# Tuning a nanobody against an archaeal response regulator

The target is a two-component system response regulator from a Thermoplasmatota archaeon.

Target sequence: MKKIIAVDDELDLLFTIKKVIEYSNDDYKVTTIDSGKKLFQQLKKETPDLILLDIMMPVENGWEIHKKIKSTPEWSRIPIIFISSVVDDTSKRTAREMGDDYLEKPFTFDDLNTKIKNVLNKIK

Starting nanobody, numbered sequentially along its chain: EVQLVESGGGVVQPGGSLRLSCVASRITYNLYAVAWYRQTPGNQRDWLATIIRKIDPIYADSVKGRFTVSRDNAKNTVYLQMNSLRPEDTALYYCRDREGGYWGQGTLVTVSS

Predicted starting complex, target first:
């Protein structure tokens, strides 16, 4: 069972992501979280195999959340896929250099599923 | 109790096409989310595609561009259109309702010259 956390403040999108991923992969489970605070509470309980992280959230944006995760030794190896409309080539290069991935809005759920499988197939 | 029923399997030559159908045994059971699988003897069932109401379908890499899932809401029927069939597509094909977890009995597709 691969454990995925999806973080986004859009609840309809979160529940759609959960259904799409779980219904297309019998061995994946998605936990949906709508804030950075709830994410860090969840990370203290259990380490996921992957985090899907929206950049544009109120209160604490995805870059701030990413920085906290990567600076924490217990969490720094968790792969992250950003979901964003940000198209800056420097930001994309920085994410790749840290071993993370990036999915640009608008995206298809087919592309999302493919990226998730690619990341999780590297983990045994 | 609900059962799914697949139909449309048969024997075709390489390069041929088939359309499979998936219906529920109860006309009042809505097929909200359906996934297609196939199985060859001695192997696990392989996921092929998923269709969820109002969401574009999602496909396994092995069938992208050749298979298309669609839905006819008036008939409460999900279809799998299989084009450019190859001998390695020979398998027992299943649909599965993901909301209730119900399976069909399968329909056999044989691709042989």
């Amino acid at each position: 069972m691969k454990k995925i956390i999806a973080v986004d403040d859009e609840l309809d999108l979160l529940f759609t992501i959960k259904k799409v991923i779980e219904y297309s992969n019998d061995d994946y489970k998605v936990t949906t979280i709508d804030s950075g605070k709830k994410l860090f509470q969840q990370l203290k309980k259990e380490t996921p195999d992957l985090i899907l992280l929206d950049i544009m959230m109120p209160v604490e944006n995805g870059w701030e959340i990413h920085k906290k995760i990567k600076s924490t030794p217990e969490w720094s190896r968790i792969p992250i896929i950003f979901i964003s409309s940000v198209v800056d080539d420097t930001s994309k290069r920085t994410a790749r250099e840290m071993g993370d991935d990036y999915l640009e809005k608008p995206f298809t759920f087919d592309d999302l599923n493919t990226k998730i499988k690619n990341v999780l197939n590297k983990i045994k | 109790e609900v059962q799914l029923v697949e139909s449309g399997g048969g024997v075709v030559q390489p390069g041929g096409s088939l359309r499979l159908s998936c219906v529920a045994s109860r006309i009042t059971y809505n097929l909200y989310a359906v996934a297609w699988y196939r199985q060859t003897p001695g192997n696990q069932r392989d996921w092929l595609a998923t269709i969820i109401r109002k969401i574009d379908p999602i496909y396994a890499d092995s069938v992208k561009g050749r298979f298309t899932v669609s839905r006819d809401n008036a008939k409460n029927t999900v279809y799998l259109q299989m084009n450019s069939l190859r001998p390695e597509d020979t398998a027992l094909y299943y649909c599965r309702d993901r909301e209730g977890g119900y399976w069909g009995q399968g329909t056999l597709v044989t691709v042989s010259s």

All structures and binding outcomes here are computed predictions, not measurements.

## Step 1: Ala35Ile/Thr50Val

Does Ala35Ile/Thr50Val bind less well than the starting design, our first parent sequence? Yes, far less well in the prediction, so the parent stays.

In the parent, binder Thr50 in CDR2 rests against target Tyr23 and hydrogen-bonds to its backbone and to Ser24, while binder Ala35 in CDR1 grazes Tyr23. The variant cannot be placed reliably. Valine removes a hydroxyl and isoleucine adds bulk, but their effects cannot be separated.

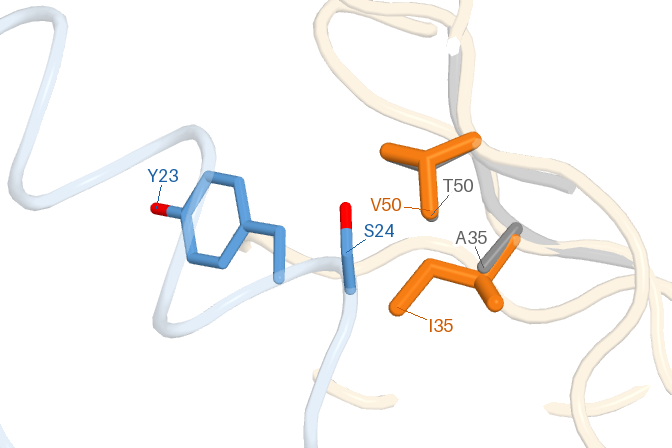
Thr50Val and Ala35Ile overlaid on the parent pose, with old side chains gray, new ones orange, and target Tyr23 and Ser24 blue. Dashes in these pictures mark polar contacts in a single prediction; the discussion ignores those that don't recur across predictions.

## Step 2: Ile58Leu

What would you expect Ile58Leu to do to binding? It is predicted to weaken it greatly and is not kept.

Binder Ile58 in CDR2 lies against target Val20, Phe109, Asp110 and Asn113. Leucine is similarly hydrophobic but branches farther from the backbone, and it yields no dependable complex. Shape seems to matter in this parent.

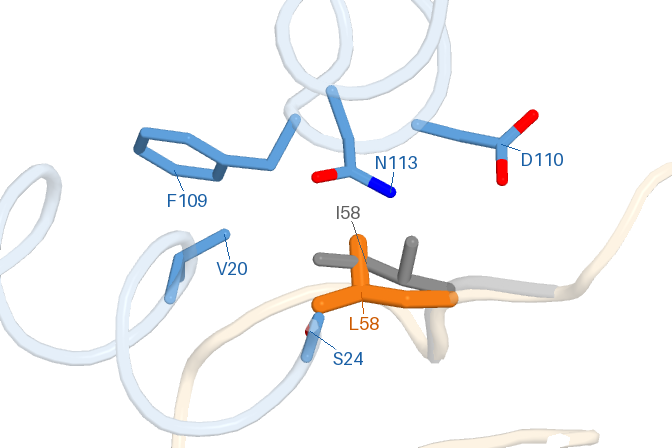
Ile58Leu overlaid on the parent pose near target Val20, Phe109, Asp110 and Asn113.

## Step 3: Ile58Asn/Arg96Lys/Glu99Ile

How does Ile58Asn/Arg96Lys/Glu99Ile affect recognition of the target? Predicted recognition suffers badly, and the parent stands.

In the parent's CDR3, Arg96 forms a salt bridge with target Asp26, while Glu99 pairs with target Lys19 and hydrogen-bonds to Tyr23. The mutations shorten the positive side chain, remove the negative one and make binder position 58 polar. Any of these could explain why no clear binding mode emerges.

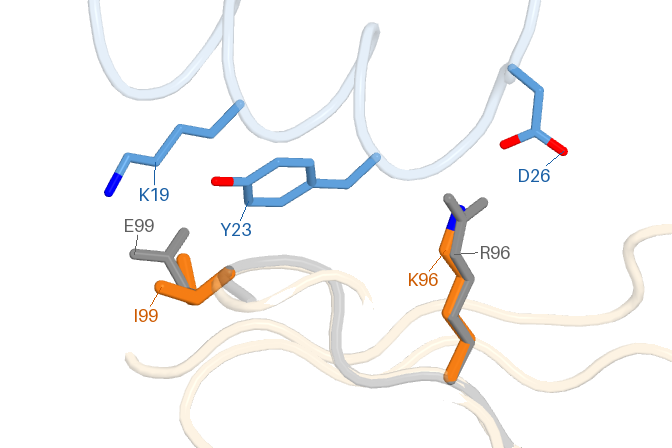
Glu99Ile and Arg96Lys on the parent pose, with target Lys19, Tyr23 and Asp26.

## Step 4: Asp56Glu/Gly100Arg

Is Asp56Glu/Gly100Arg a poorer binder than the parent sequence? No, it is modelled as equivalent, and the parent is retained.

Neither binder position 56 in CDR2 nor 100 in CDR3 holds a steady target contact before or after, which probably explains why larger side chains are tolerated.

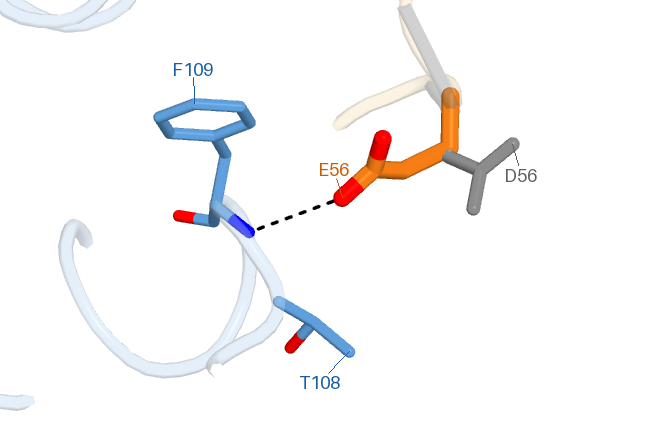
Asp56Glu with target Thr108 and Phe109.

## Step 5: Ala35Ile/Tyr59Ser/Arg96His

Does Ala35Ile/Tyr59Ser/Arg96His strengthen or weaken the complex? It sharply weakens the predicted complex and is dropped.

Binder Tyr59 in CDR2 hydrogen-bonds to target Asp110 through its backbone, which serine could also do. Histidine, shorter than arginine and mostly neutral, seems a poor partner for target Asp26, and isoleucine might crowd target Tyr23. With no trustworthy pose, the cause remains open.

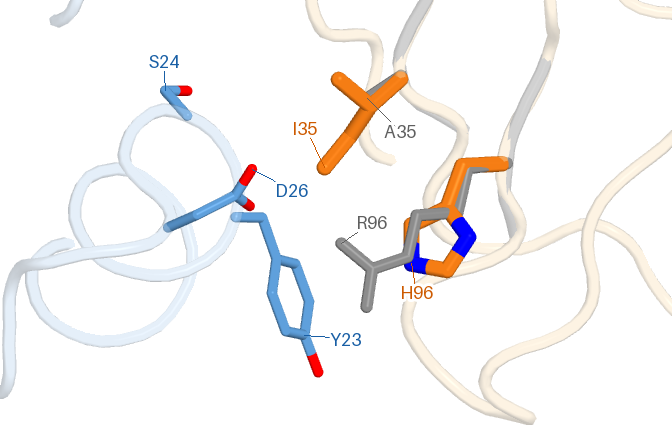
Arg96His and Ala35Ile on the parent pose, beside target Tyr23, Ser24 and Asp26.

## Step 6: Ile55Leu/Pro57Ser/Glu99Tyr

Would Ile55Leu/Pro57Ser/Glu99Tyr bind better or worse than the parent sequence? Much worse, by prediction, so it is set aside.

In the parent's CDR2, Ile55 sits against target Thr16, Val20 and Phe109, and Pro57 skims target Asp110. The variant's placement is uncertain. Losing proline may loosen the loop, and tyrosine cannot replace glutamate's salt bridge to target Lys19.

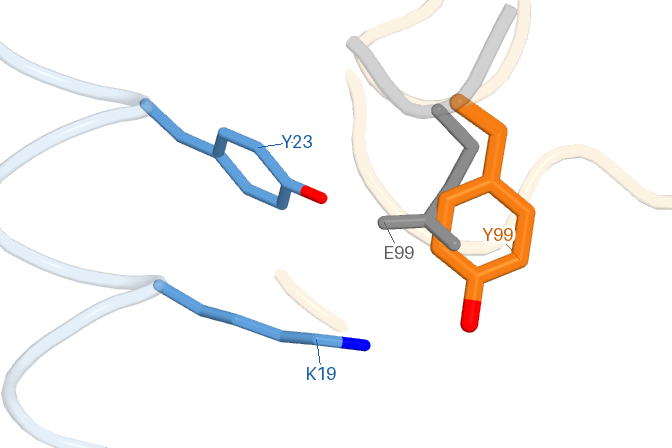
Glu99Tyr on the parent pose, with target Lys19 and Tyr23.

## Step 7: Thr50Leu/Gly101Asp

Does Thr50Leu/Gly101Asp bind less well than the parent sequence? No, it is predicted to bind better and becomes the new parent.

Binder Leu50 keeps a nonpolar contact with target Tyr23 but gives up threonine's hydrogen bonds, and binder Ile55 loses touch with target Val20. Position 101 in CDR3 has no steady partner as glycine or aspartate. These contacts do not explain the gain.

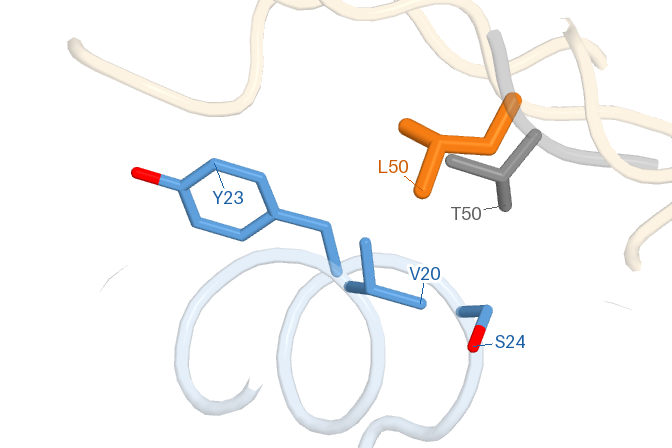
Thr50Leu beside target Val20, Tyr23 and Ser24.

## Step 8: Lys54Gly

What, if anything, should Lys54Gly do to binding strength? Essentially nothing, according to the prediction, so the parent is unchanged.

Binder position 54 in CDR2 makes no lasting target contact in either form, so lysine's length and charge appear dispensable.

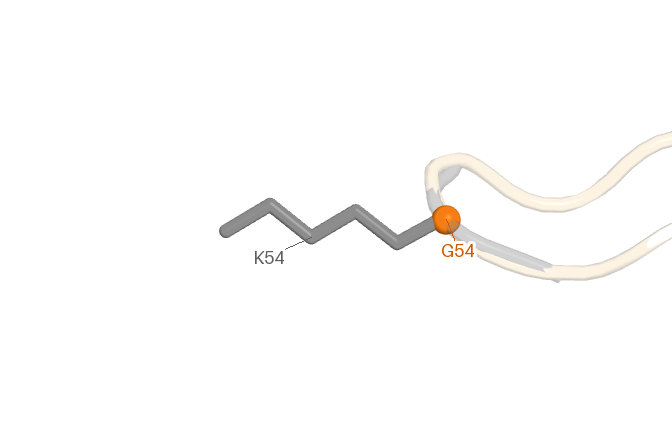
Lys54Gly, with no target residue close enough to draw.

## Step 9: Arg98Gly

What is the effect of Arg98Gly on recognition? Modelled recognition suffers severely, and arginine stays.

Binder Arg98 in CDR3 lies against target Tyr23, hydrogen-bonds to its backbone and forms a salt bridge with target Asp26. Glycine removes the whole side chain, and no convincing complex remains. This single mutation suggests that Arg98 is an anchor, although added loop flexibility could contribute.

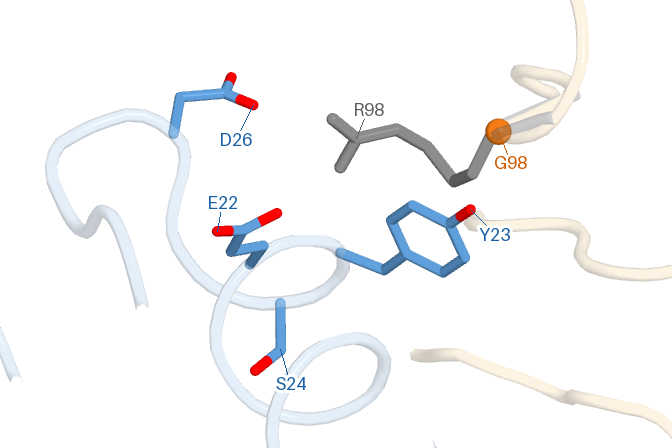
Arg98Gly on the parent pose, with target Glu22, Tyr23, Ser24 and Asp26.

## Step 10: Leu50Thr

Is the Leu50Thr reversion a poorer binder than the parent sequence? No, predicted binding is equivalent, and Leu50 is retained.

Threonine regains its hydrogen bond to the target's Tyr23 backbone and touches Ser24. Binder Tyr37, Ile55 and Ile58 regain packing with target Asp26, Val20 and Asn113, respectively. Since either residue serves at position 50, binder Asp101 may account for the gain in step 7, perhaps indirectly.

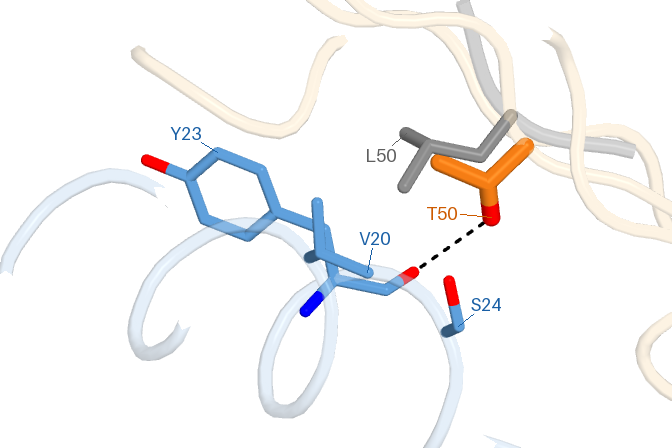
Leu50Thr beside target Val20, Tyr23 and Ser24.

## Step 11: Pro57Tyr/Arg96His

Does Pro57Tyr/Arg96His strengthen or weaken the complex? The computed complex is far weaker, so neither mutation is kept.

A bulky ring replaces a binder proline that only brushes target Asp110, and histidine again replaces the arginine paired with target Asp26. No reliable pose results. A lost salt bridge would fit step 5 too, but a reshaped CDR2 is also plausible.

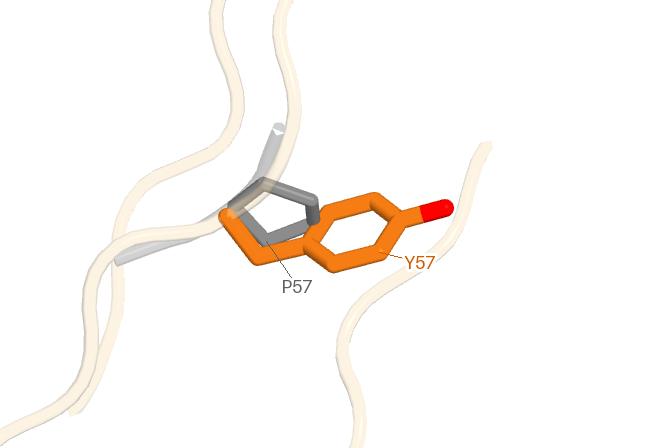
Pro57Tyr on the parent pose, with no target residue near enough to show.

## Step 12: Arg98Leu

Would Arg98Leu bind better or worse than the parent sequence? It is predicted to bind far worse and is discarded.

Leucine could in principle cover target Tyr23, yet it finds no secure placement. As with glycine, it lacks the guanidinium group that reaches target Asp26 and the Tyr23 backbone, so hydrophobic bulk alone seems insufficient.

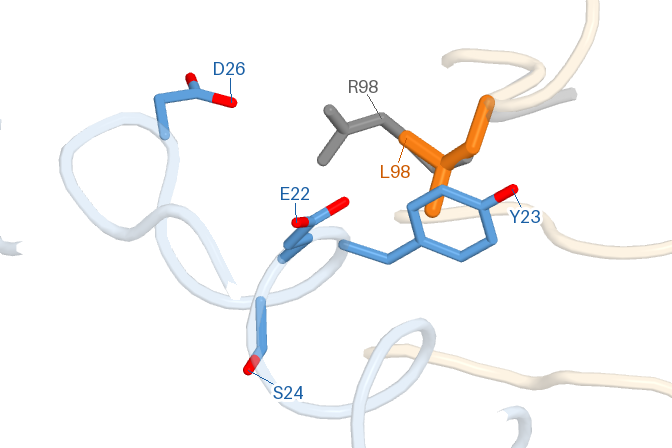
Arg98Leu on the parent pose, with target Glu22, Tyr23, Ser24 and Asp26.

## Step 13: Asn30Ser/Leu50Thr/Gly100Arg

Does Asn30Ser/Leu50Thr/Gly100Arg bind less well than the parent sequence? No, about as well in the model, and the parent carries on.

Binder Thr50 again hydrogen-bonds to the target's Tyr23 backbone, while binder Tyr37 and Ile55 recover their packing against target Asp26 and Val20. Binder positions 30, in CDR1, and 100 remain without steady contacts. Extra contacts need not improve a design.

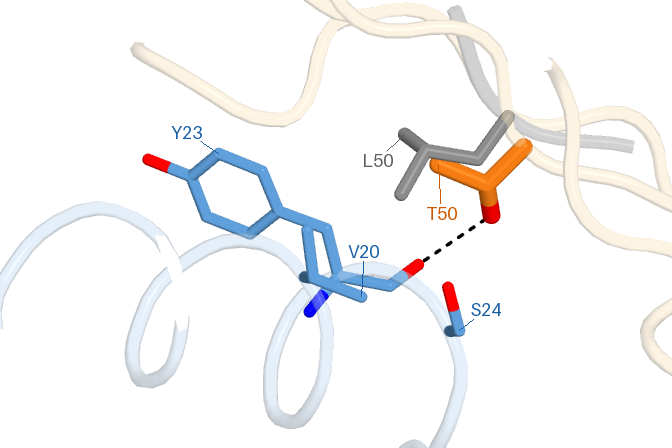
Leu50Thr with target Val20, Tyr23 and Ser24.

## Step 14: Ile58Leu

What would you expect Ile58Leu to do to binding in the present parent? It is predicted to strengthen it and joins the parent sequence.

Here binder Ile58 touches target Val20 and Phe109, whereas Leu58 meets Phe109 and Asp110. Binder Leu50 also gains contact with target Ser24. The same mutation fares very poorly in step 2, and the backgrounds differ only by Thr50Leu/Gly101Asp, so that pair apparently changes which shape fits.

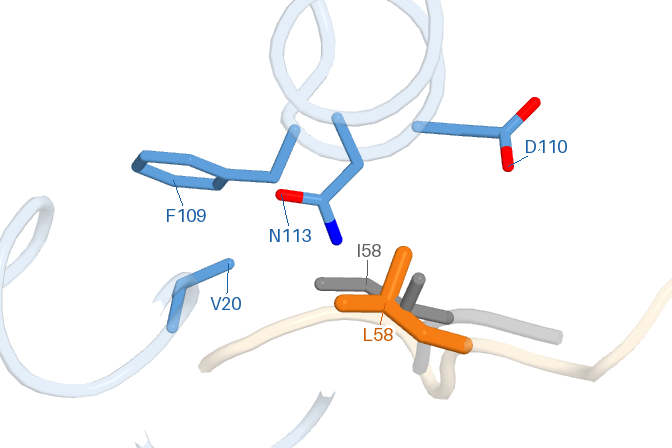
Ile58Leu among target Val20, Phe109, Asp110 and Asn113.

## Step 15: Ile52Leu/Lys54Gly/Gly100Arg

How does recognition respond to Ile52Leu/Lys54Gly/Gly100Arg? Predicted recognition improves, and all three mutations enter the parent sequence.

Binder Ile52 in CDR2 nestles against target Lys19, Val20 and Tyr23, but Leu52 only grazes Lys19 and Val20. Binder Leu50 loses target Ser24, and binder positions 54 and 100 still lack steady partners. The contacts leave the gain unexplained. Lys54Gly and Gly100Arg appear in earlier neutral variants, which hints at Ile52Leu without isolating it.

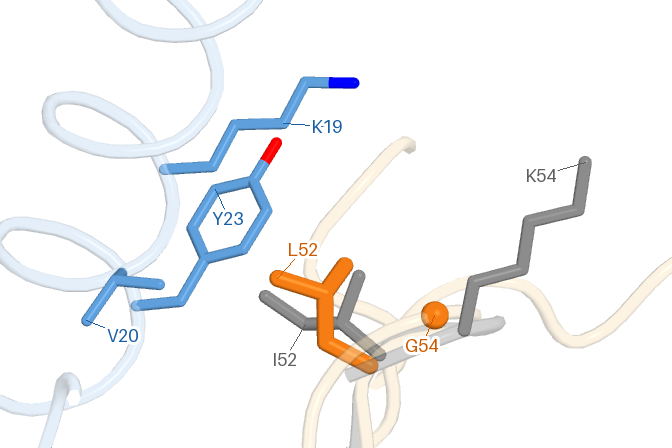
Ile52Leu and Lys54Gly with target Lys19, Val20 and Tyr23.

## Step 16: Ile55Leu/Arg98Thr/Glu99Pro

Is Ile55Leu/Arg98Thr/Glu99Pro a poorer binder than the parent sequence? Yes, far poorer by prediction, so the parent holds.

In the parent, Ile55 contacts target Phe109, Arg98 engages target Asp26 and the Glu22 and Tyr23 backbone, and Glu99 engages target Lys19 and Tyr23. Threonine and proline remove both charges, and proline constrains CDR3. That plausibly explains the unresolved pose, though Ile55Leu may contribute.

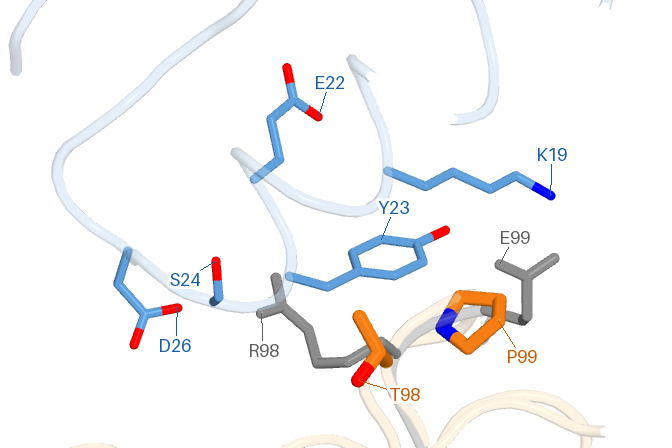
Arg98Thr and Glu99Pro on the parent pose, near target Lys19, Glu22, Tyr23 and Asp26.

## Step 17: Leu52Met/Arg96Asn

Does Leu52Met/Arg96Asn strengthen or weaken the complex? It greatly weakens the modelled complex and is left behind.

Binder Leu52 only lightly touches target Lys19 and Val20, whereas binder Arg96 pairs with target Asp26. Short, neutral asparagine cannot form that salt bridge. This seems the likelier reason no firm pose appears, but methionine is not tested alone.

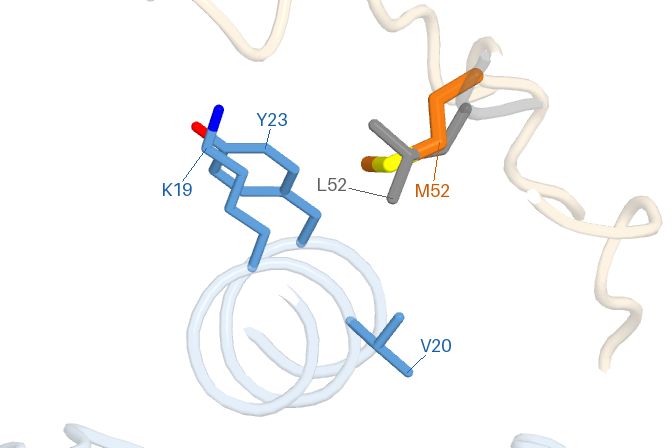
Leu52Met on the parent pose, with target Lys19, Val20 and Tyr23.

## Step 18: Ala33Val/Ile55Tyr/Glu99Asn

Would Ala33Val/Ile55Tyr/Glu99Asn bind better or worse than the parent sequence? Far worse in the prediction, and the parent remains.

Binder Ala33 in CDR1 fits against target Tyr23, and binder Ile55 against target Phe109, so larger replacements may crowd both sites. Asparagine also removes the charge that pairs with target Lys19. The variant docks too uncertainly to distinguish these causes.

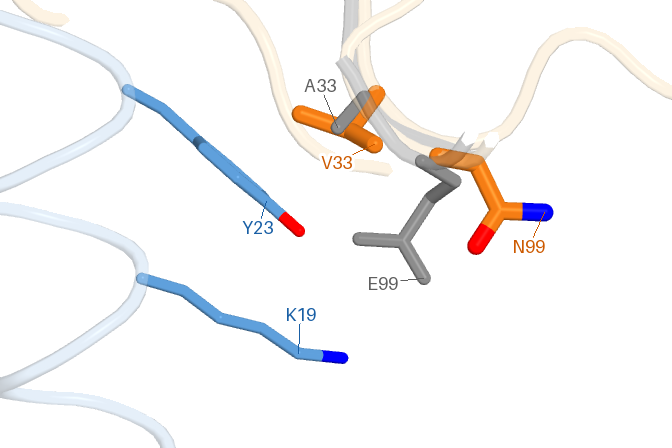
Glu99Asn and Ala33Val on the parent pose, beside target Lys19 and Tyr23.

## What this target wants from a binder

The best design comes from step 15 and carries Thr50Leu/Ile52Leu/Lys54Gly/Ile58Leu/Gly100Arg/Gly101Asp. It is predicted to bind far better than the start, with moderate confidence in its interface.

Final sequence: EVQLVESGGGVVQPGGSLRLSCVASRITYNLYAVAWYRQTPGNQRDWLALILRGIDPLYADSVKGRFTVSRDNAKNTVYLQMNSLRPEDTALYYCRDRERDYWGQGTLVTVSS

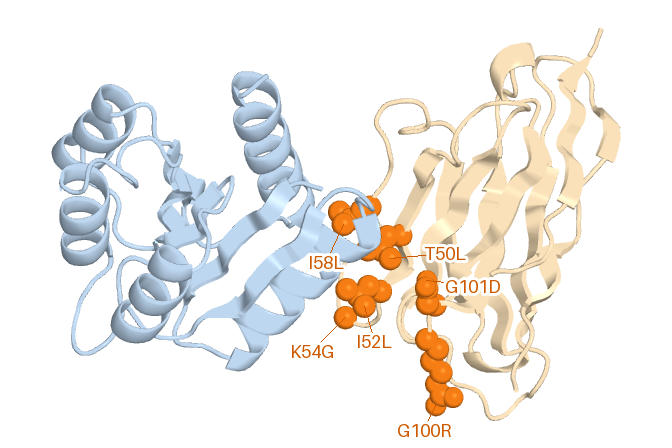
The final complex, with the target pale blue, the binder pale orange and the mutated side chains as orange spheres.

The predictions favor a charged CDR3 around target Tyr23, with binder Arg96 and Arg98 facing target Asp26 and binder Glu99 facing target Lys19. The evidence is firmest for Arg98, the only one of these mutated alone.

They also favor a small Ala33 and either leucine or threonine at binder position 50 against target Tyr23, with aliphatic Ile55 and Leu58 against target Phe109. Framework residues, never varied here, complete the interface: binder Tyr37 meets target Asp26, Trp47 meets target Tyr23 and Ser24, and Asp61 and Lys64 pair with target Lys117 and Asp110.

Binder positions 30, 54, 56 and 100 tolerate the changes tried. The predictions argue against replacing Arg96, Arg98 or Glu99, and suggest caution at binder positions 33, 35, 55 and 57, which change only in combinations that fare poorly. They favor Leu58 only in designs that also carry Leu50 and Asp101, so even a conservative mutation needs judging in its own parent sequence.